Nanobody variants against a Hymenoptera palmitoyl-protein hydrolase

The surface this nanobody covers on its target, a palmitoyl-protein hydrolase from Hymenoptera, combines a helix bearing a tryptophan and two leucines, several neighbouring loops with acidic and aromatic side chains, and an arginine at the start of another helix.

Target sequence: MSAAIRLSKGTIVSAANKHNATVIFFHGSGDTGENVRQWVDLLNKRELNFPHIKLMYPTAPSQPYTPNGGEISTVWFDRKAININVPEVRESIDSICKLASELIDQEVANGIPYNRIVVGGFSMGGALALHLAYRFKTSLAGCFAMSSFLNKNSLVYEALKNNNSTSAPPLIQFHGLRDELVPPAWGTETYKTLTDLDVKAEFVTLPNAFHELTRTEIQRLKEWILNVLPEKE

Starting nanobody (VHH): QVQLQESGGGLVQPGGSLRLSCAASGFTSESDLLYWVRQAPEKGLEWVSTIDGDDGTTYYKDSVKGRFTVSRDNAKNTLYLQMNSLKPEDAAQYYCATGGISGLGPHARGQGTQVTVSS

Here is the predicted structure of the unmutated complex.
């Protein structure tokens, strides 16, 4: 057994009252859990928290990242390029999905059912969340993806075609229409392909946003999270 | 498209002051938050300060609070960082950014301006 890496829970924001649901938020390439938490809190004008939901902001392991010349970066998985037309690097994606699945399984072992867990993220982190929700943990409460895309022949699409289940987690996607790093057309193609494969999804576009999180997105995400993870009686 | 250009860096003694500027085009009404971040050699990007584009509220990393002041001149479409009581640990390449605390791609930040603090 190699010195198996366990994905850290990262920065945690505890439920204000009784913890009975969990949201895991995956950061974009080159970032950290603490930084994305700070970003979300700044956009929310205060700490994002909920009475019943624990928020987890893990940090990706450092590894060589091909799109930046092989430099070491905090990335969830490697890719050949930031381009919808290149194939995914299966071994890299599957490796991190297994670690993230263990993080989800720990929440379940601590009493939080799969259908009370939401995963989501920004950019590459949103792509990771899509792989988790539709390939590895298909009974989650929901998934959100912000400024994210899946490659044209994504393993997610293959898994959805092979899975005859009718209860894939609901999805909300967000995308800035001025995003120059991840063109909105890639987000649109991802949304359309997923809905063609019977994922129940919402797609929120931000006309004036670049490759970024926005205040409008955080407000809408809060509403969506409370809808899919309502506070119990 | 947002274009950002930082200036005002230089060499200063500990305890000295510098004022950084960020000239911008295209980001004003479209950016919720405007950021100053910095990067020391062999370190990651570090958030320094933020100003809210809607109401002008300012936020600071604890280690710079009371020493640094972020501001904006809407007429000139320019973001400023007044840095007082500079310490050796403040030495870094400073960037303004619109796309997050950790810069992502060239549209999210400028090329930066170097601040050096030495006795």
């Amino acid at each position: 057994m190699s010195a198996a890496i366990r994905l850290s829970k990262g920065t945690i924001v505890s439920a204000a009252n009784k913890h009975n649901a969990t949201v895991i938020f995956f950061h974009g390439s080159g970032d950290t859990g603490e930084n994305v938490r700070q970003w979300v809190d700044l956009l929310n004008k205060r700490e994002l928290n909920f009475p019943h939901i624990k928020l987890m902001y893990p940090t990706a392991p450092s590894q060589p990242y091909t799109p930046n010349g092989g430099e070491i970066s905090t990335v969830w998985f490697d890719r050949k390029a930031i381009n919808i037309n290149v194939p995914e690097v299966r071994e890299s994606i599957d490796s991190i999905c297994k670690l993230a699945s263990e993080l989800i399984d720990q929440e379940v072992a601590n009493g939080i059912p799969y259908n009370r867990i939401v995963v989501g993220g920004f950019s590459m982190g949103g792509a990771l969340a899509l792989h988790l929700a539709y390939r590895f943990k298909t009974s989650l409460a929901g998934c959100f993806a912000m400024s994210s895309f899946l490659n044209k022949n994504s393993l997610v699409y293959e898994a959805l075609k092979n899975n005859n289940s009718t209860s894939a987690p609901p999805l909300i996607q967000f995308h800035g229409l001025r995003d120059e790093l991840v063109p909105p057309a890639w987000g649109t193609e991802t949304y359309k392909t997923l809905t063609d494969l019977d994922v129940k999804a919402e797609f929120v576009t931000l006309p004036n946003a670049f490759h970024e999180l926005t205040r409008t997105e955080i407000q809408r995400l809060k509403e969506w999270i409370l809808n899919v993870l309502p506070e119990k009686e | 498209q947002v274009q950002l250009q930082e200036s005002g860096g230089g060499l200063v003694q500990p305890g000295g002051s510098l004022r950084l500027s960020c000239a911008a085009s295209g980001f004003t009404s479209e950016s919720d938050l405007l950021y100053w971040v910095r990067q020391a050699p062999e370190k990651g990007l570090e958030w320094v300060s933020t100003i809210d584009g809607d109401d002008g509220t300012t936020y600071y990393k604890d280690s710079v609070k009371g020493r640094f002041t972020v501001s904006r001149d809407n007429a000139k479409n320019t973001l400023y960082l007044q840095m007082n009581s500079l310490k050796p640990e403040d030495a870094a390449q400073y960037y303004c950014a619109t796309g997050g605390i950790s810069g992502l791609g060239p549209h999210a930040r400028g090329q930066g301006t170097q601040v050096t603090v030495s006795s």

All structures and outcomes here are computed, and none has been checked by experiment. Residues are numbered sequentially along each chain, not by an antibody scheme.

The first candidate is G99->P in the binder's CDR3, where the glycine grazes target W39, H211 and E212. Its predicted affinity is far lower than that of the starting design. No reliable binding pose emerges, so there are no contacts to read; proline may restrict the backbone in a way this loop cannot accept.

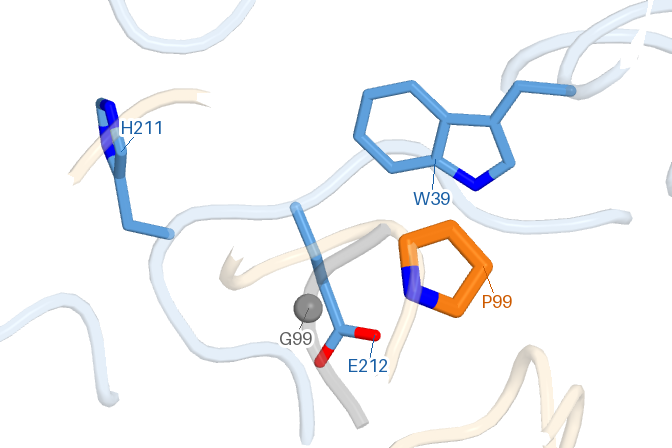
G99->P, with the old side chain in gray, the new one in orange, and target W39, H211 and E212 in blue. Throughout, dashed lines are the polar contacts of just the one model drawn; the text goes by what most predictions agree on, which may be fewer bonds.

G100->E changes the next CDR3 glycine, which lightly touches target W39. The variant's computed affinity decreases. The glutamate rests against target W39 and F122 but brings its negative charge near target D31. Repulsion, added bulk or lost glycine flexibility could each contribute.

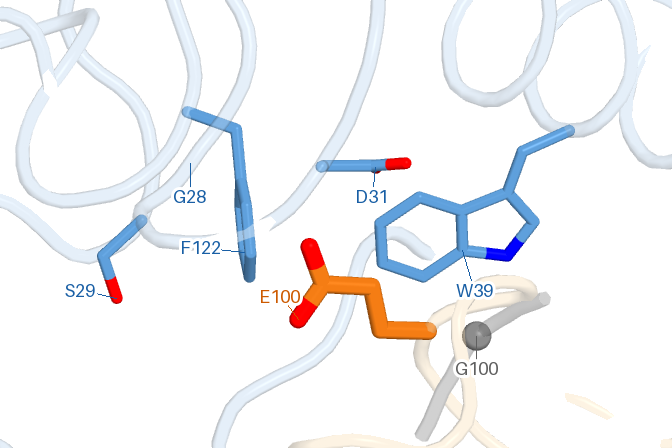
G100->E with target S29, D31, W39 and F122.

H107->I replaces a CDR3 histidine at the edge of target E180 and L181. The prediction is a poorer binder than the best design so far, which is still the start. Isoleucine finds no lasting contact, and binder Y35 stops packing against target W39, so the cost may be indirect.

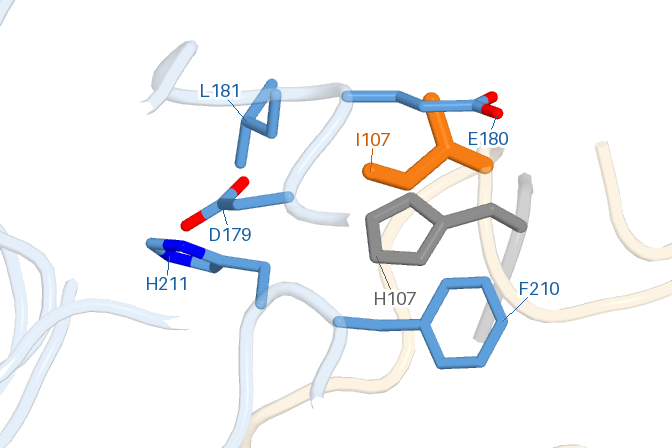
H107->I with target E180, L181, F210 and H211.

E30->S shortens a CDR1 residue that lies against target N208. With this edit, modelled binding holds steady. Serine only skims N208, suggesting that the long side chain adds little here. Binder Y35 again loses its packing on target W39, so that loss alone is a weak explanation for the previous result. E30 stays.

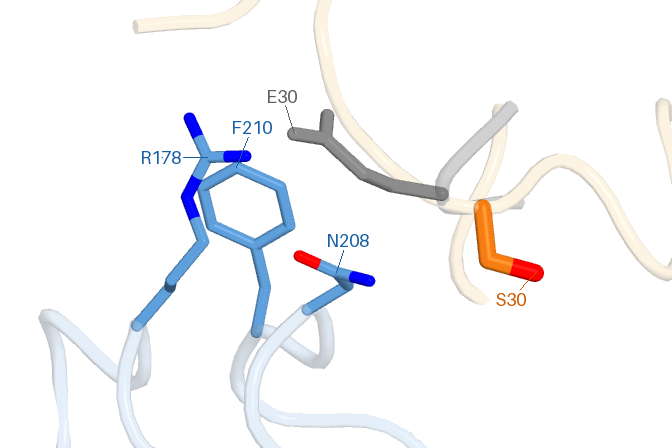
E30->S with target R178, N208 and F210.

L33->I alters a CDR1 leucine seated on L42 and L43 of the target helix. Predicted affinity is lower than for the best design so far. Isoleucine keeps L42 but loses L43, probably because branching closer to the backbone changes its reach.

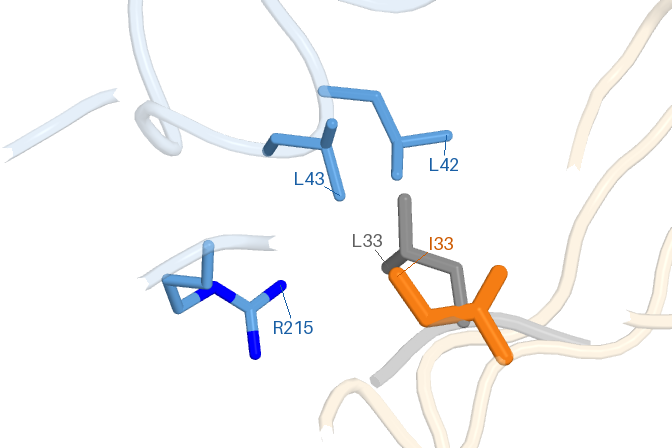
L33->I with target L42, L43 and R215.

F27->N replaces a CDR1 phenylalanine that has no consistent contact with the target. Computed affinity increases, and N27 is carried forward. The asparagine only brushes target R178 and F210. A small polar group may suit this rim, but such light contacts do not explain the gain.

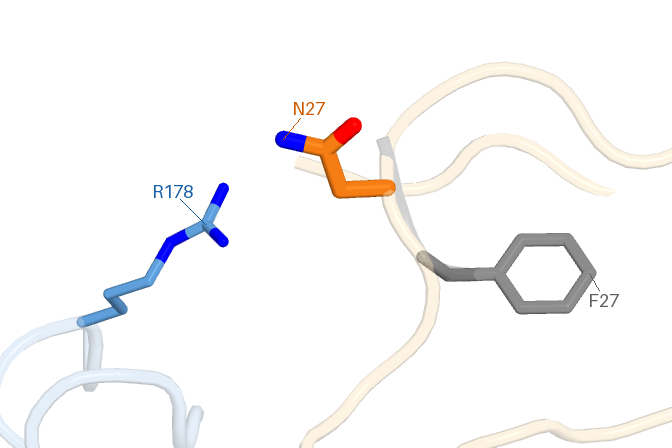
F27->N with target R178.

P106->N edits a CDR3 proline in marginal contact with target E180 and L181. The candidate is expected to bind on par with the best design so far and is not kept. Asparagine makes no stable contact, while binder S102 and L104 gain hydrogen bonds to target N35 and S29, respectively. A looser loop may offset those gains.

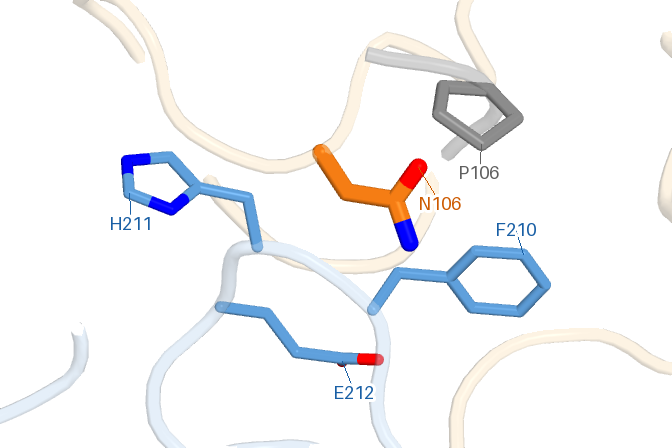
P106->N, with the old binder laid onto the new pose, beside target F210, H211 and E212.

S31->D changes a CDR1 serine that just reaches target L43 and E212. Predicted binding improves, and binder D31 joins N27 in the best design so far. The aspartate sits against target T214 and R215 and hydrogen-bonds to the R215 backbone. Exposed backbone amides at the start of a helix suit a carboxylate, which plausibly outweighs two losses: binder L33 leaves target L42 and L43, and binder D55 gives up its salt bridge to target K45.

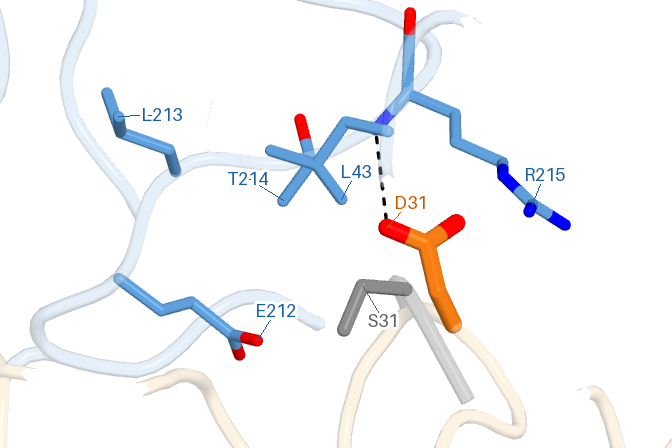
S31->D with target L43, E212, T214 and R215.

D52->S removes a CDR2 aspartate that forms a salt bridge with target R215. Modelled affinity is lower than that of the best design so far. Serine hardly reaches the arginine, and binder Y35 comes off target L42. The missing charge pair is the likely cause.

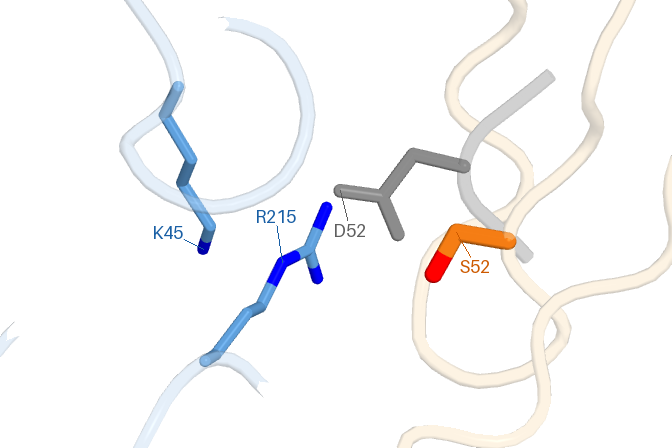
D52->S with target K45 and R215.

G99->Y puts an aromatic ring on the CDR3 glycine that skims target W39, H211 and E212. Predicted affinity decreases. Tyrosine lies against target F210 and E212, while binder I101 loses target Q38 and W39. The ring may be too large for the loop to settle well.

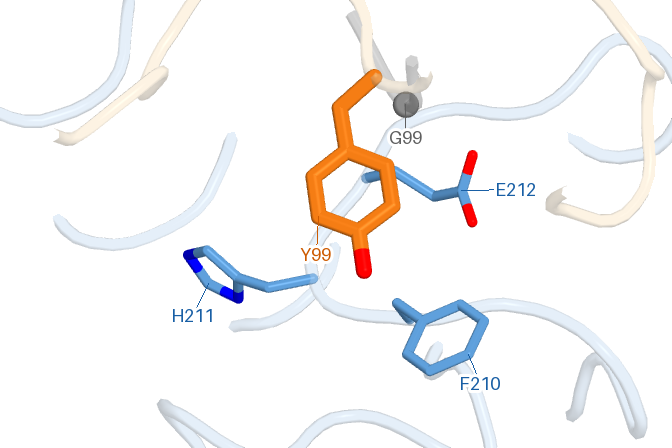
G99->Y with target F210, H211 and E212.

L33->T changes the CDR1 leucine, which by now rests on target R215. The prediction is a much poorer binder. Threonine holds no regular contact, the pose shifts, and binder E30 comes away from target N208, A209 and T214. Together with the isoleucine result, this suggests that beta-branched residues cannot reproduce the leucine's fit.

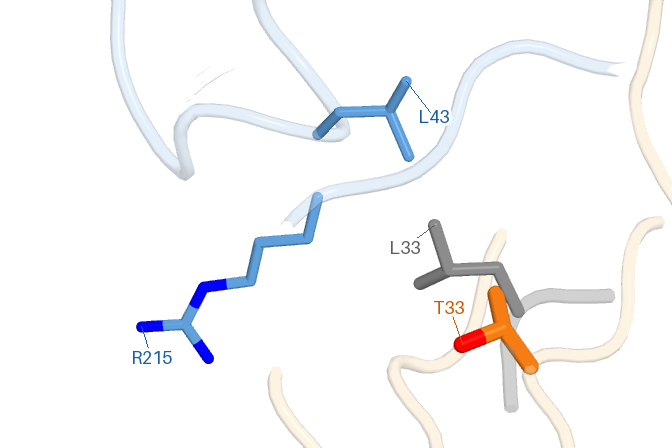
L33->T with target L43 and R215.

G99->V gives a branched side chain to the same CDR3 glycine beside target W39, H211 and E212. Computed binding improves, and V99 is carried forward with N27 and D31. Valine packs against target E212, and binder Y59 gains a hydrogen bond to target R215 as binder L33 leaves that arginine. Binder I101 moves onto target D31 and loses Q38 and W39, as it lost them with tyrosine, so that loss cannot by itself explain the tyrosine result. Valine probably fills a small space without tyrosine's bulk or proline's constraint.

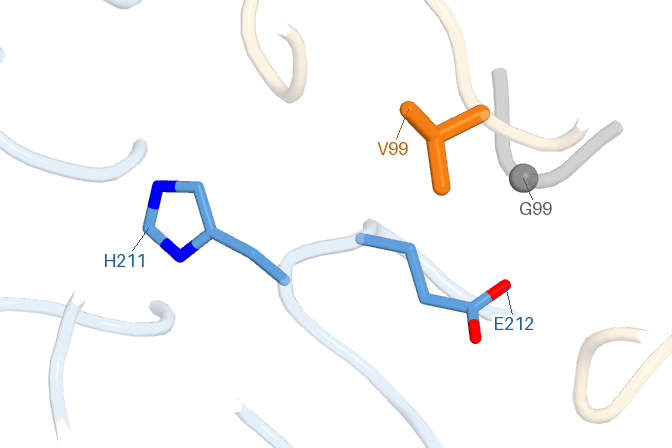
G99->V with target H211 and E212.

L104->K replaces a CDR3 leucine in slight contact with target S29. Predicted affinity is far below that of the best design so far. Lysine grazes target L181 and H211, the pose moves, and the hydrogen bonds from binder Y35 to target W39 and from binder E30 to target E212 disappear. A charge with no partner may unsettle the loop.

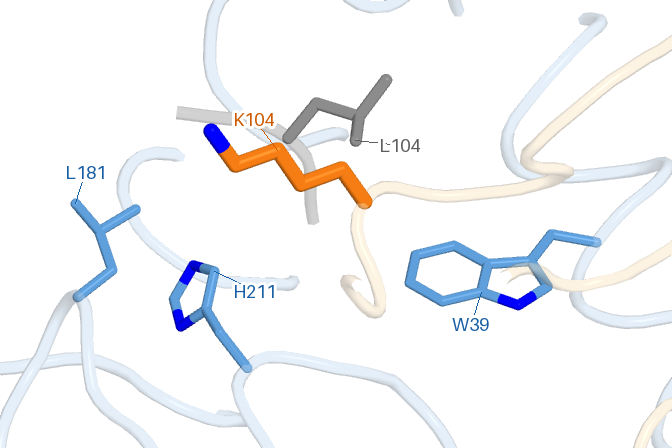
L104->K with target W39, L181 and H211.

G100->L enlarges the CDR3 glycine that brushes target W39. Modelled affinity drops sharply. Leucine packs against target Q38 and W39, but binder E30 and Y59 lose hydrogen bonds and binder S102 loses its packing on target G28. Since a charged and a nonpolar replacement both fare worse, glycine's small size or backbone freedom is probably what matters.

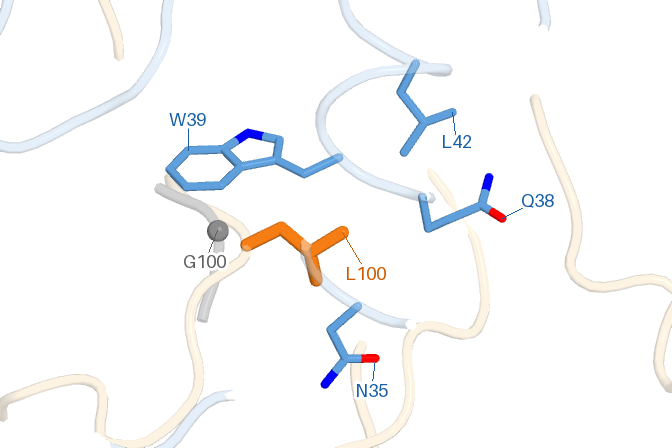
G100->L with target N35, Q38, W39 and L42.

S102->Y changes a CDR3 serine that hydrogen-bonds to target D31 and the G28 backbone while nestling against W39 and F122. This candidate is expected to be a far poorer binder. Tyrosine retains target D31 and F122 but loses G28 and W39, and backbone hydrogen bonds from binder E30 and L45 also go. The niche appears too tight for a ring.

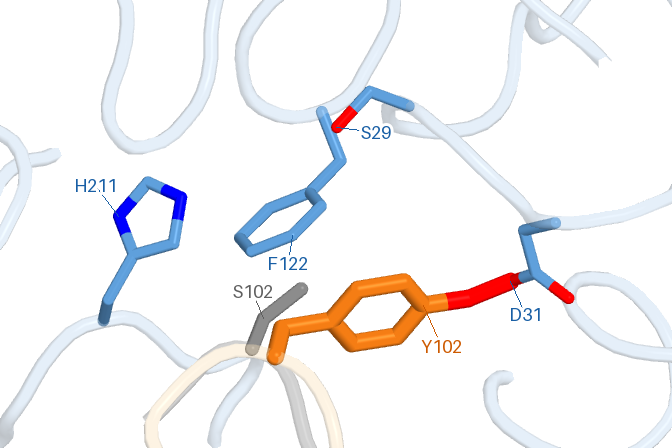
S102->Y, with the old binder laid onto the new pose, beside target S29, D31, F122 and H211.

D31->N neutralizes the binder aspartate that lies on target T214 and R215, bonds to the R215 backbone and now sits near the like charge of E212. Predicted binding weakens greatly. Asparagine keeps the backbone bond and adds hydrogen bonds to target E212 and L213, while binder E30 and Y59 lose theirs. The local contacts alone do not explain the drop; the negative charge may matter at the start of the helix.

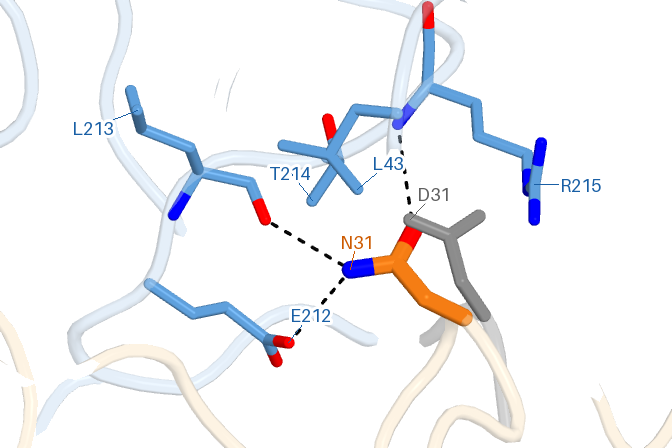
Binder D31->N with target L43, E212, L213, T214 and R215.

D31->V puts a nonpolar group in place of that same binder aspartate on target T214 and R215. Computed affinity is far lower than that of the best design so far. Valine makes no persistent contact, and binder E30 loses target N208, A209 and E212. A side chain with neither charge nor hydrogen-bonding ability presumably cannot anchor CDR1 here.

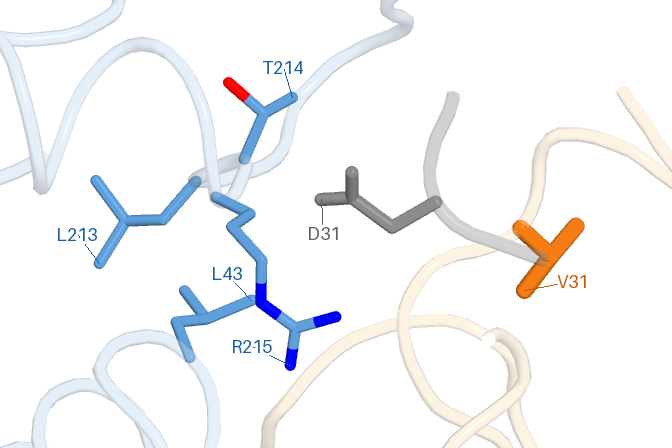
Binder D31->V with target L43, L213, T214 and R215.

The best design overall carries F27->N, S31->D and G99->V. It ranks far above the start in predicted binding, and its interface is modelled with confidence.

Final sequence: QVQLQESGGGLVQPGGSLRLSCAASGNTSEDDLLYWVRQAPEKGLEWVSTIDGDDGTTYYKDSVKGRFTVSRDNAKNTLYLQMNSLKPEDAAQYYCATVGISGLGPHARGQGTQVTVSS

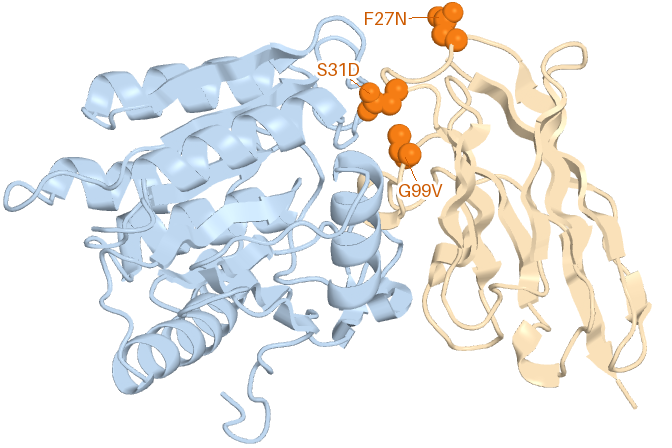
The whole final complex, with the target in pale blue, the binder in pale orange and the side chains that differ from the start as orange spheres.

The predictions favor a binder that surrounds target R215 with polar partners: aspartate at binder position 31 for its backbone, aspartate at 52 for a salt bridge, and Y59 for a hydrogen bond. On the target's tryptophan-bearing helix, binder Y35 meets W39 while binder W47, T50 and Y59 cover L42, although no candidate tests those residues. In CDR3, the predictions favor a compact valine at 99 against target E212, glycine at 100, and a small hydrogen-bonding serine at 102 between target G28 and D31. In CDR1, asparagine is preferred to phenylalanine at 27, and position 30 tolerates serine, at least in the starting design.

The edits to avoid in the binder, by the same predictions, are neutral replacements at 31 or 52, beta-branched residues in place of L33, proline or tyrosine at 99, added bulk at 100 or 102, lysine at 104 and isoleucine at 107. A new local contact seems to help only when the rest of the interface can accommodate it.